User: The target is the RNA chaperone Hfq from Paenibacillus sp. YN15: MILLQEHQLSRLRKERSVCTIITINGARMKGVIDHFDKYVVLISESSGRSNMIFKHAISTIVEEKTKATKTSNHGGK

The starting design is an 87-residue minibinder: SSPEVIKEILDLAKKAVEEAKNAPKNKPLRVVQPGGSITMSFDEMKEFGELTIKAAKNGILDNWSEENLQELRSLLRVMIILAKRNQ

In silico complex, binder last:
């Protein structure tokens, strides 16, 4: 399951897919994954607010059916 | 203790301080952990970087676990990315 999470994160970032991250405390953050590494996920909301989320705080990542557009320029970061 | 990781943390903290100086002061970011979340500004990111530099130079990080050092390194890298994107 953890190995599949890294594959999911990589795809969601590359595709600029809108997703919702649900924390173990039940908080929900909706946006596009801009970056991740072994310990942290960076998700940007449509409002422009950035969230640095420690992976051990994540309960579930839910992919939205609607994707963000124009992902090509972000692929370089 | 891992001297190589601590040296890298020192270098990253210096870079985070530099990048945060050039980012908008009023743009908040949020850090989310199991116990909850905090909101910080790029000014507070700069202060965090400065404290990290001091901790590394004074030997405070020598007593940190390898996992905590790796988490700190990761956090600093993401802070740098955020600061650069908001310049």
């Amino acid at each position: 399951m953890i190995l599949l999470q890294e594959h999911q994160l990589s795809r969601l970032r590359k595709e600029r897919s809108v997703c919702t991250i649900i924390t173990i405390n039940g908080a929900r953050m909706k946006g596009v994954i801009d970056h991740f590494d072994k310990y942290v996920v960076l998700i940007s909301e449509s409002s422009g607010r950035s969230n640095m989320i420690f992976k051990h705080a994540i309960s579930t990542i839910v992919e939205e059916k609607t994707k963000a557009t124009k992902t090509s320029n972000h692929g370089g970061k | 203790s891992s001297p190589e990781v601590i040296k890298e943390i020192l270098d990253l903290a210096k870079k985070a301080v530099e990048e945060a100086k050039n980012a908008p002061k009023n743009k908040p970011l949020r850090v989310v952990q199991p116990g909850g979340s905090i909101t910080m500004s790029f000014d507070e990111m700069k202060e965090f970087g400065e404290l990290t530099i001091k901790a590394a130079k004074n030997g405070i990080l020598d007593n940190w676990s390898e996992e905590n050092l790796q988490e700190l390194r990761s956090l600093l890298r993401v802070m740098i990315i955020l600061a650069k994107r908001n310049q």

Where does it sit?

Reply: The binder's first strand pairs with the target strand carrying S50, M52 and F54, while its third helix lies across target Y39, V40 and L42. All structures and binding effects here are computed, not measured.

User: Binder V78, in that helix, rests against target V40, L42 and M52. What does V78R do?

Reply: It is expected to reduce affinity sharply. No reliable pose emerges, probably because this hydrophobic patch cannot accommodate a long, charged side chain.

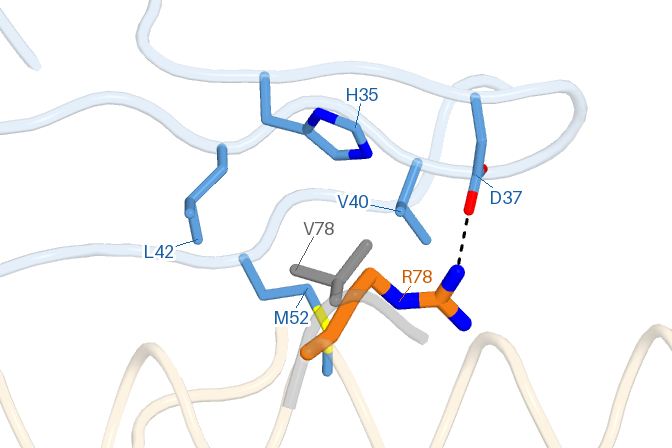
V78R, with the old side chain gray, the new one orange, and target residues including V40, L42 and M52 blue. Dashes in these pictures mark polar contacts in a single prediction; a bond that most other predictions lack is treated as absent in the text.

User: And R30E? This first-strand arginine touches target M29 and hydrogen-bonds to N51, near the positive R49.

Reply: Predicted binding is weaker, and the pose is uncertain. Losing arginine's contacts may outweigh relieving the repulsion.

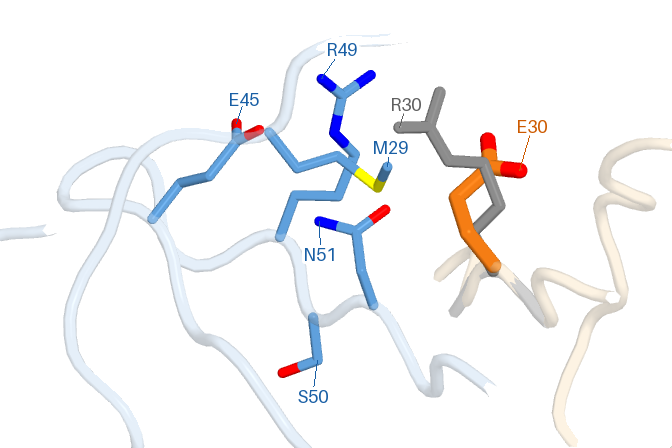
R30E beside target M29, R49 and N51.

User: What about S74H+V78W? The serine hydrogen-bonds to target D37 and touches Y39; the valine covers the hydrophobic patch.

Reply: This mutant is expected to be a weaker binder, with no dependable placement. Either ring might crowd the helix off the target.

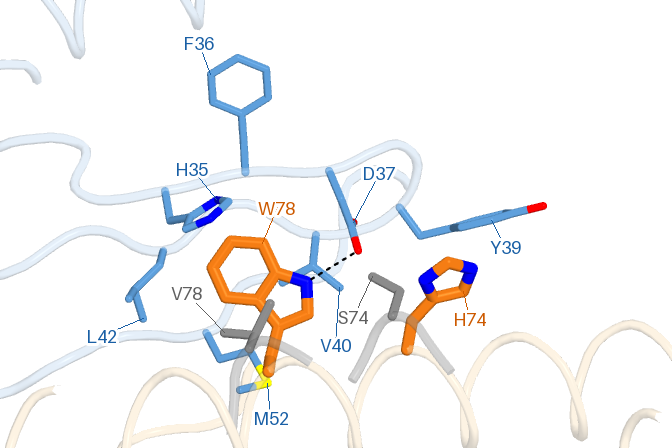
S74H+V78W near target D37, Y39 and M52.

User: V31Y+Q33F? On the strand, the valine grazes target M52 and F54, and the glutamine leans on F54.

Reply: The pair is expected to reduce affinity. Bulk may be the problem, but there is no trustworthy pose to explain it.

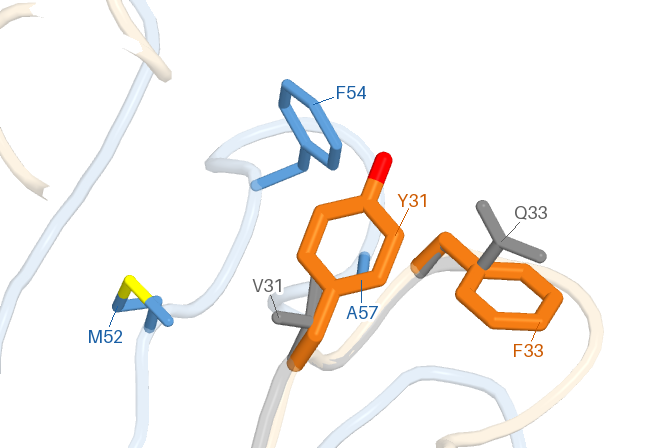
V31Y+Q33F with target M52, F54 and A57.

User: V32I? This strand valine lies against target M29 and I53.

Reply: Predicted binding is much stronger, making this the running best. Isoleucine keeps those contacts and the backbone hydrogen bonds to target M52 and F54, and also reaches N51. Its extra carbon may improve packing, though neighboring contacts shift too.

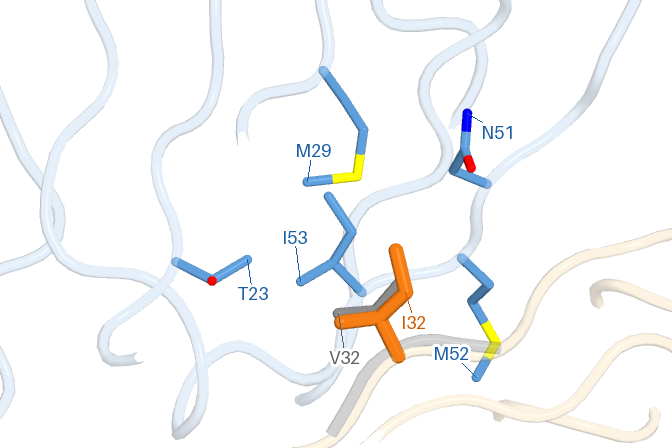
V32I among target M29, N51 and I53.

User: Q33A+Q70H? Binder Q33 now only brushes target N25, F54 and A57, while binder Q70, in the helix, meets target Y39.

Reply: Together they are expected to enhance affinity, and both are carried forward. Each keeps the same partners, so the contacts neither explain the gain nor single out a mutation.

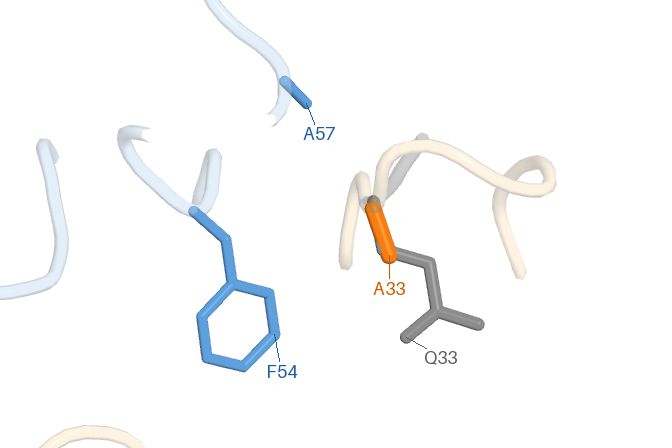
Q33A beside target F54 and A57.

User: What of I38K, at a second-strand position without lasting target contact?

Reply: It is expected to be a far weaker binder, with no settled pose. The isoleucine may support the binder's own fold.

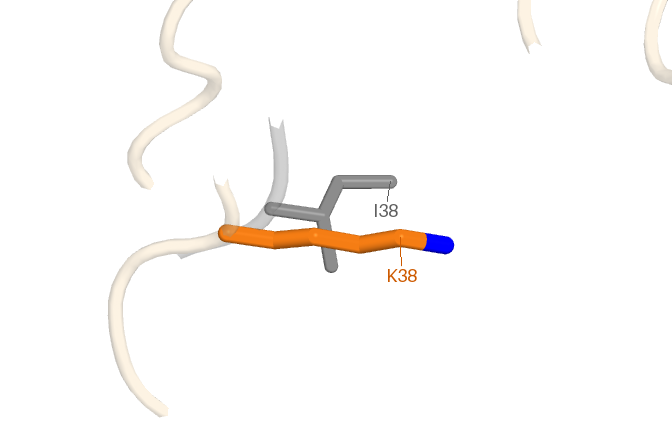
I38K, with no target residue close enough to draw.

User: P34V? This loop proline touches target H56 and A57, and its backbone hydrogen-bonds to N25.

Reply: Predicted binding is about the same, so proline stays. Valine makes the same contacts, suggesting that the ring is dispensable.

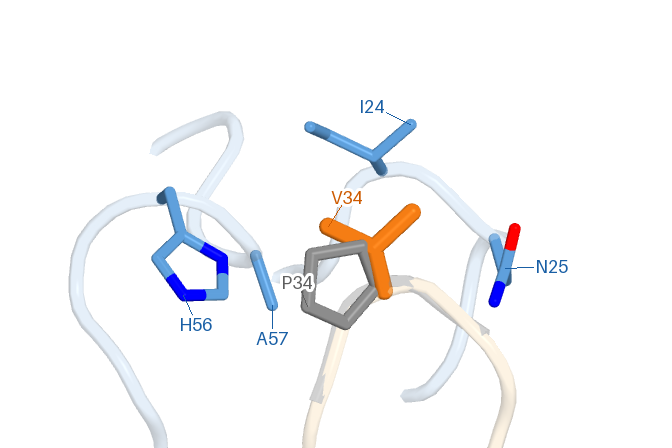
P34V near target N25, H56 and A57.

User: L29M+R30D? The strand leucine touches target S50, and the arginine still bonds to target N51 near R49.

Reply: They are expected to reduce affinity greatly. Methionine shifts to target M52, while aspartate forms a salt bridge with R49 but loses the N51 hydrogen bond. Alongside R30E, this hints that an acid suits the position poorly, although methionine may contribute.

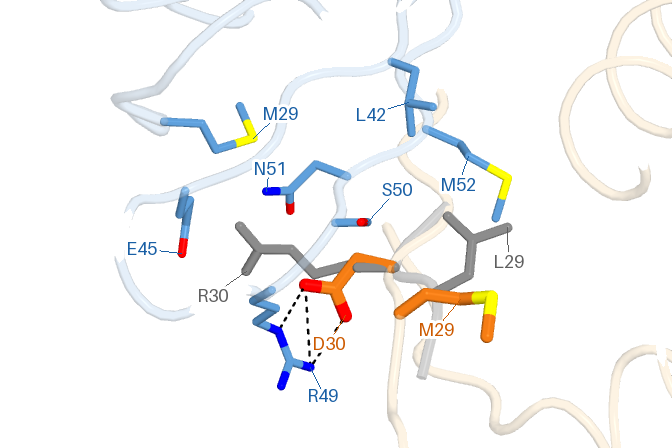
L29M+R30D with target R49, S50, N51 and M52.

User: G36H+L82T? The second-strand glycine skims target N25, and the helix leucine contacts target S50.

Reply: Expected affinity hardly changes, and neither is kept. Histidine likewise skims target N25, and threonine only grazes L42 and S50, so neither seems to add useful packing.

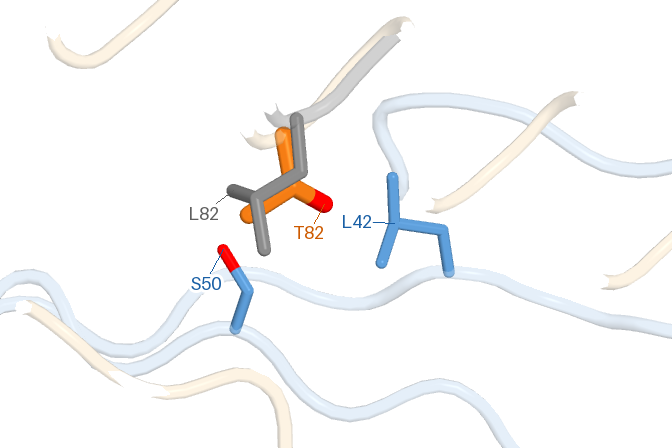
L82T beside target L42 and S50.

User: E71D? This helix glutamate lies against target Y39 and F54.

Reply: Predicted binding is weaker. Aspartate retains target F54 but loses Y39; with charge unchanged, reach probably matters.

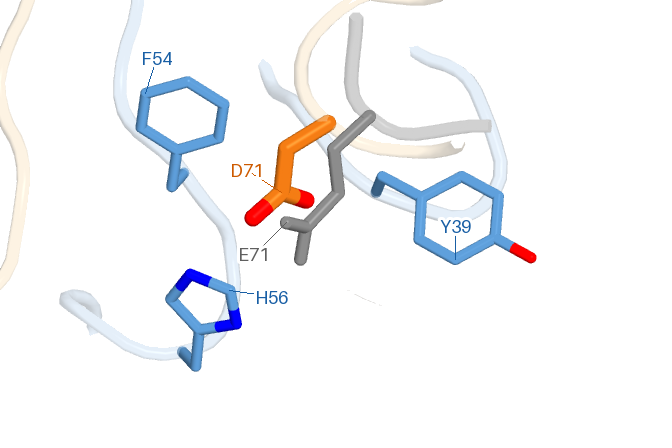
E71D near target Y39 and F54.

User: And L82V, replacing the leucine that contacts target S50?

Reply: This is expected to be a stronger binder and becomes the running best. Valine engages both target L42 and S50. A compact, nonpolar side chain may fit there better than longer leucine or polar threonine.

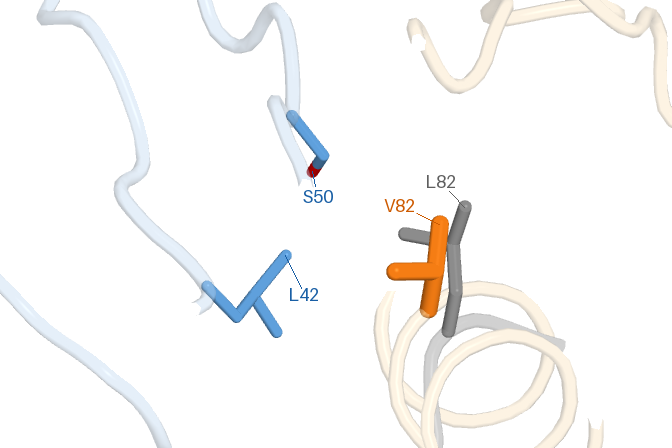
L82V with target L42 and S50.

User: E71I+S74M? The glutamate touches target Y39 and F54; the serine bonds to target D37 and now touches V40.

Reply: Predicted binding is far weaker. The new residues keep target F54 and V40 but lose the Y39 contact and D37 hydrogen bond, and packing farther along the helix loosens. Either mutation could be displacing it.

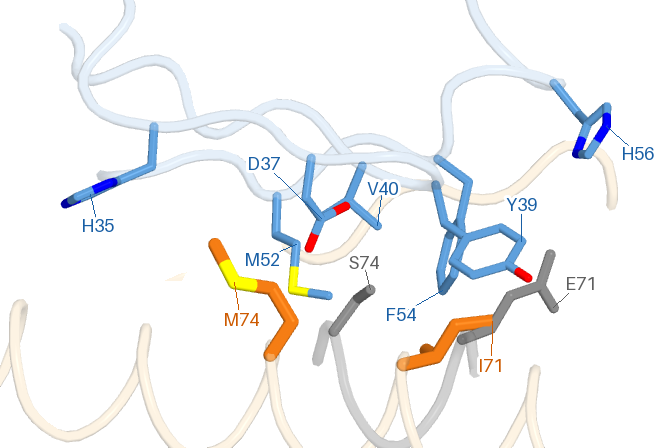
E71I+S74M among target D37, Y39, V40 and F54.

User: I81N? This helix isoleucine rests on target H35.

Reply: It is expected to reduce affinity. Asparagine makes only glancing contact with target H35 and L42, probably offering too little nonpolar surface.

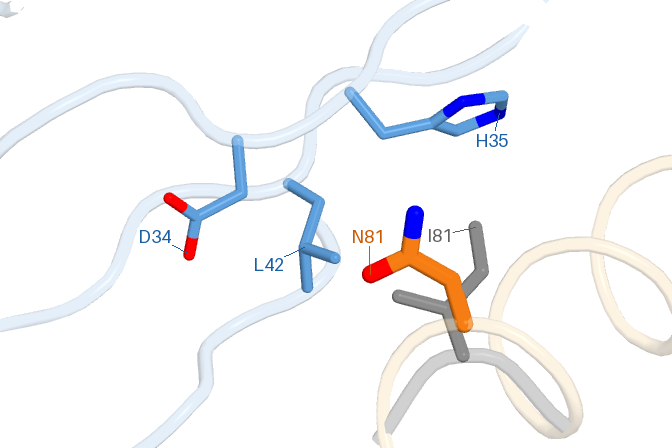
I81N near target H35 and L42.

User: I32V+A33Y? The isoleucine contacts target M29, N51 and I53, and the alanine now sits against target F54.

Reply: Predicted binding is roughly unchanged, so the running best stands. Valine loses target N51, and tyrosine just brushes F54 and A57. Given the V32I result, tyrosine may compensate, or isoleucine may matter less in this background.

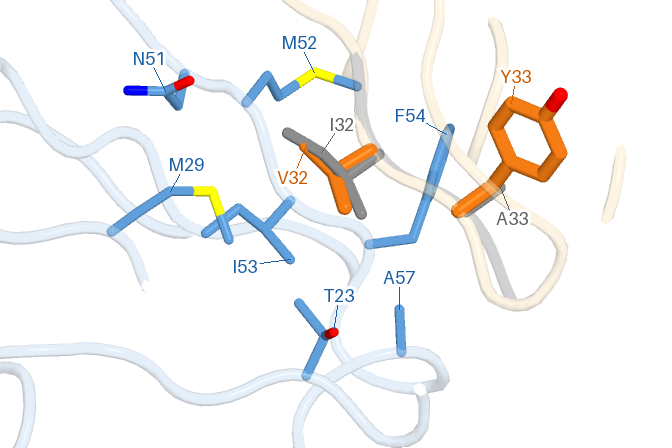
I32V+A33Y with target M29, N51, I53 and F54.

User: N68G, at a third-helix position with no persistent target contact?

Reply: Affinity is expected to stay similar, and asparagine remains. Glycine makes no lasting contact either, which may be why.

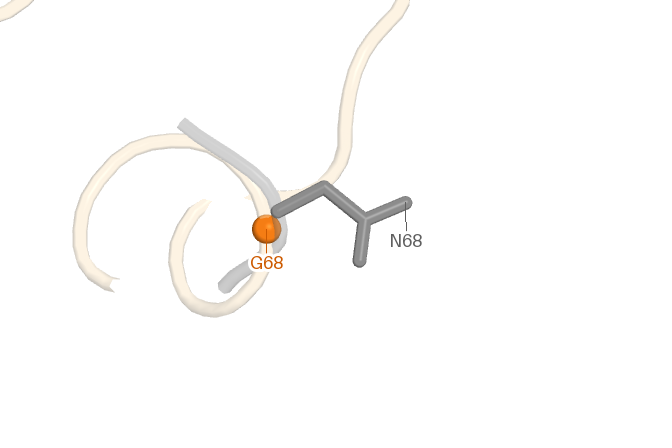
N68G, with no target residue within drawing range.

User: E67R? This helix glutamate hydrogen-bonds to target H56.

Reply: Predicted binding holds about level, so the mutation is not adopted. Arginine also bonds to target H56 and lies against it, suggesting that either charge serves.

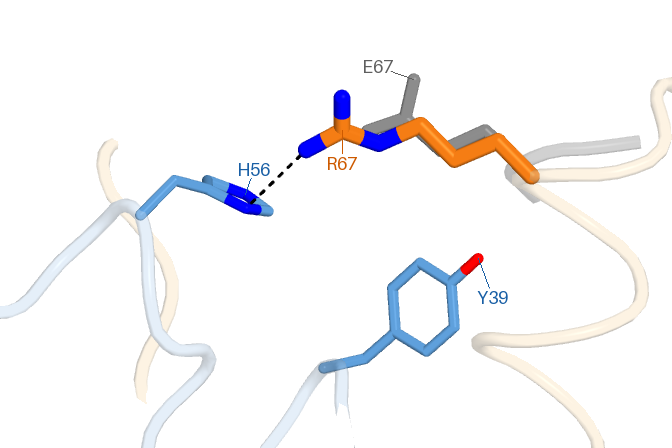
E67R beside target Y39 and H56.

User: P34A+R77G? The proline contacts target N25, H56 and A57, while the helix arginine scarcely reaches target D37.

Reply: Little change in affinity is expected, and neither is retained. Alanine keeps the backbone bond to target N25; the other contacts disappear, so they probably contribute little.

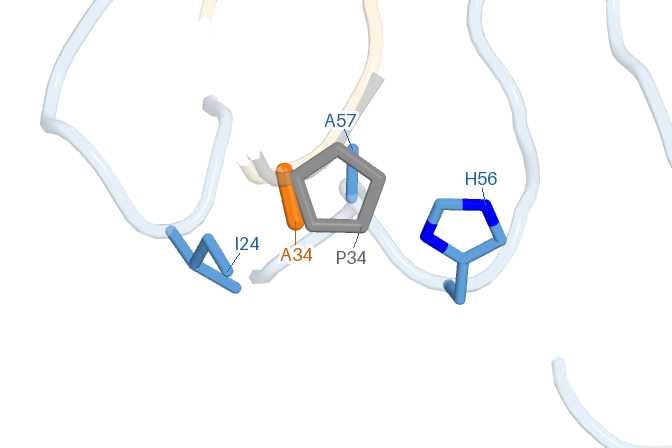
P34A near target I24, H56 and A57.

User: Which design is best overall, and what does this target want?

Reply: The best carries V32I+Q33A+Q70H+L82V and is expected to be a much stronger binder than the start: SSPEVIKEILDLAKKAVEEAKNAPKNKPLRVIAPGGSITMSFDEMKEFGELTIKAAKNGILDNWSEENLHELRSLLRVMIIVAKRNQ

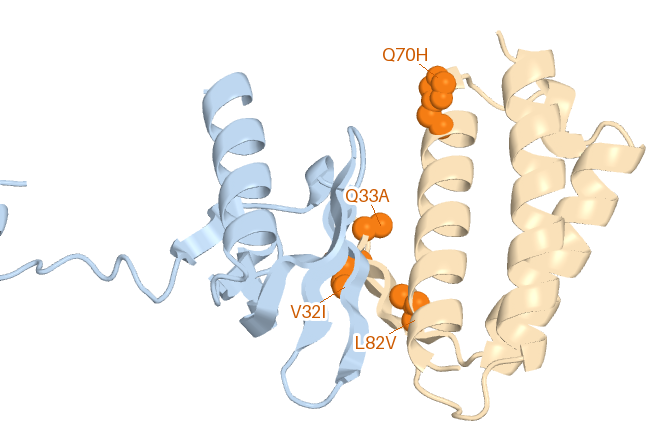
The final complex, with the target pale blue, the binder pale orange and the changed side chains as orange spheres.

Its confidently modelled interface combines a paired strand with a packed helix. On the strand, the predictions favor binder R30, which hydrogen-bonds to target N51 and forms a salt bridge with target E45, and a branched hydrophobic residue, preferably isoleucine, at position 32 against target M29 and I53.

On the helix, they favor glutamate's reach at 71 toward target Y39 and F54, a small hydrogen-bonding residue at 74 for target D37, compact nonpolar residues at 78 and 82 around target L42, and isoleucine at 81 against target H35. Binder positions 34, 67 and 68 appear tolerant.

They disfavor acids at binder position 30, positive charge at 38 or 78, and a small polar residue at 81. Added bulk at 31 and 33 together, or at 74 and 78, also looks unfavorable, though that evidence comes only from paired mutations.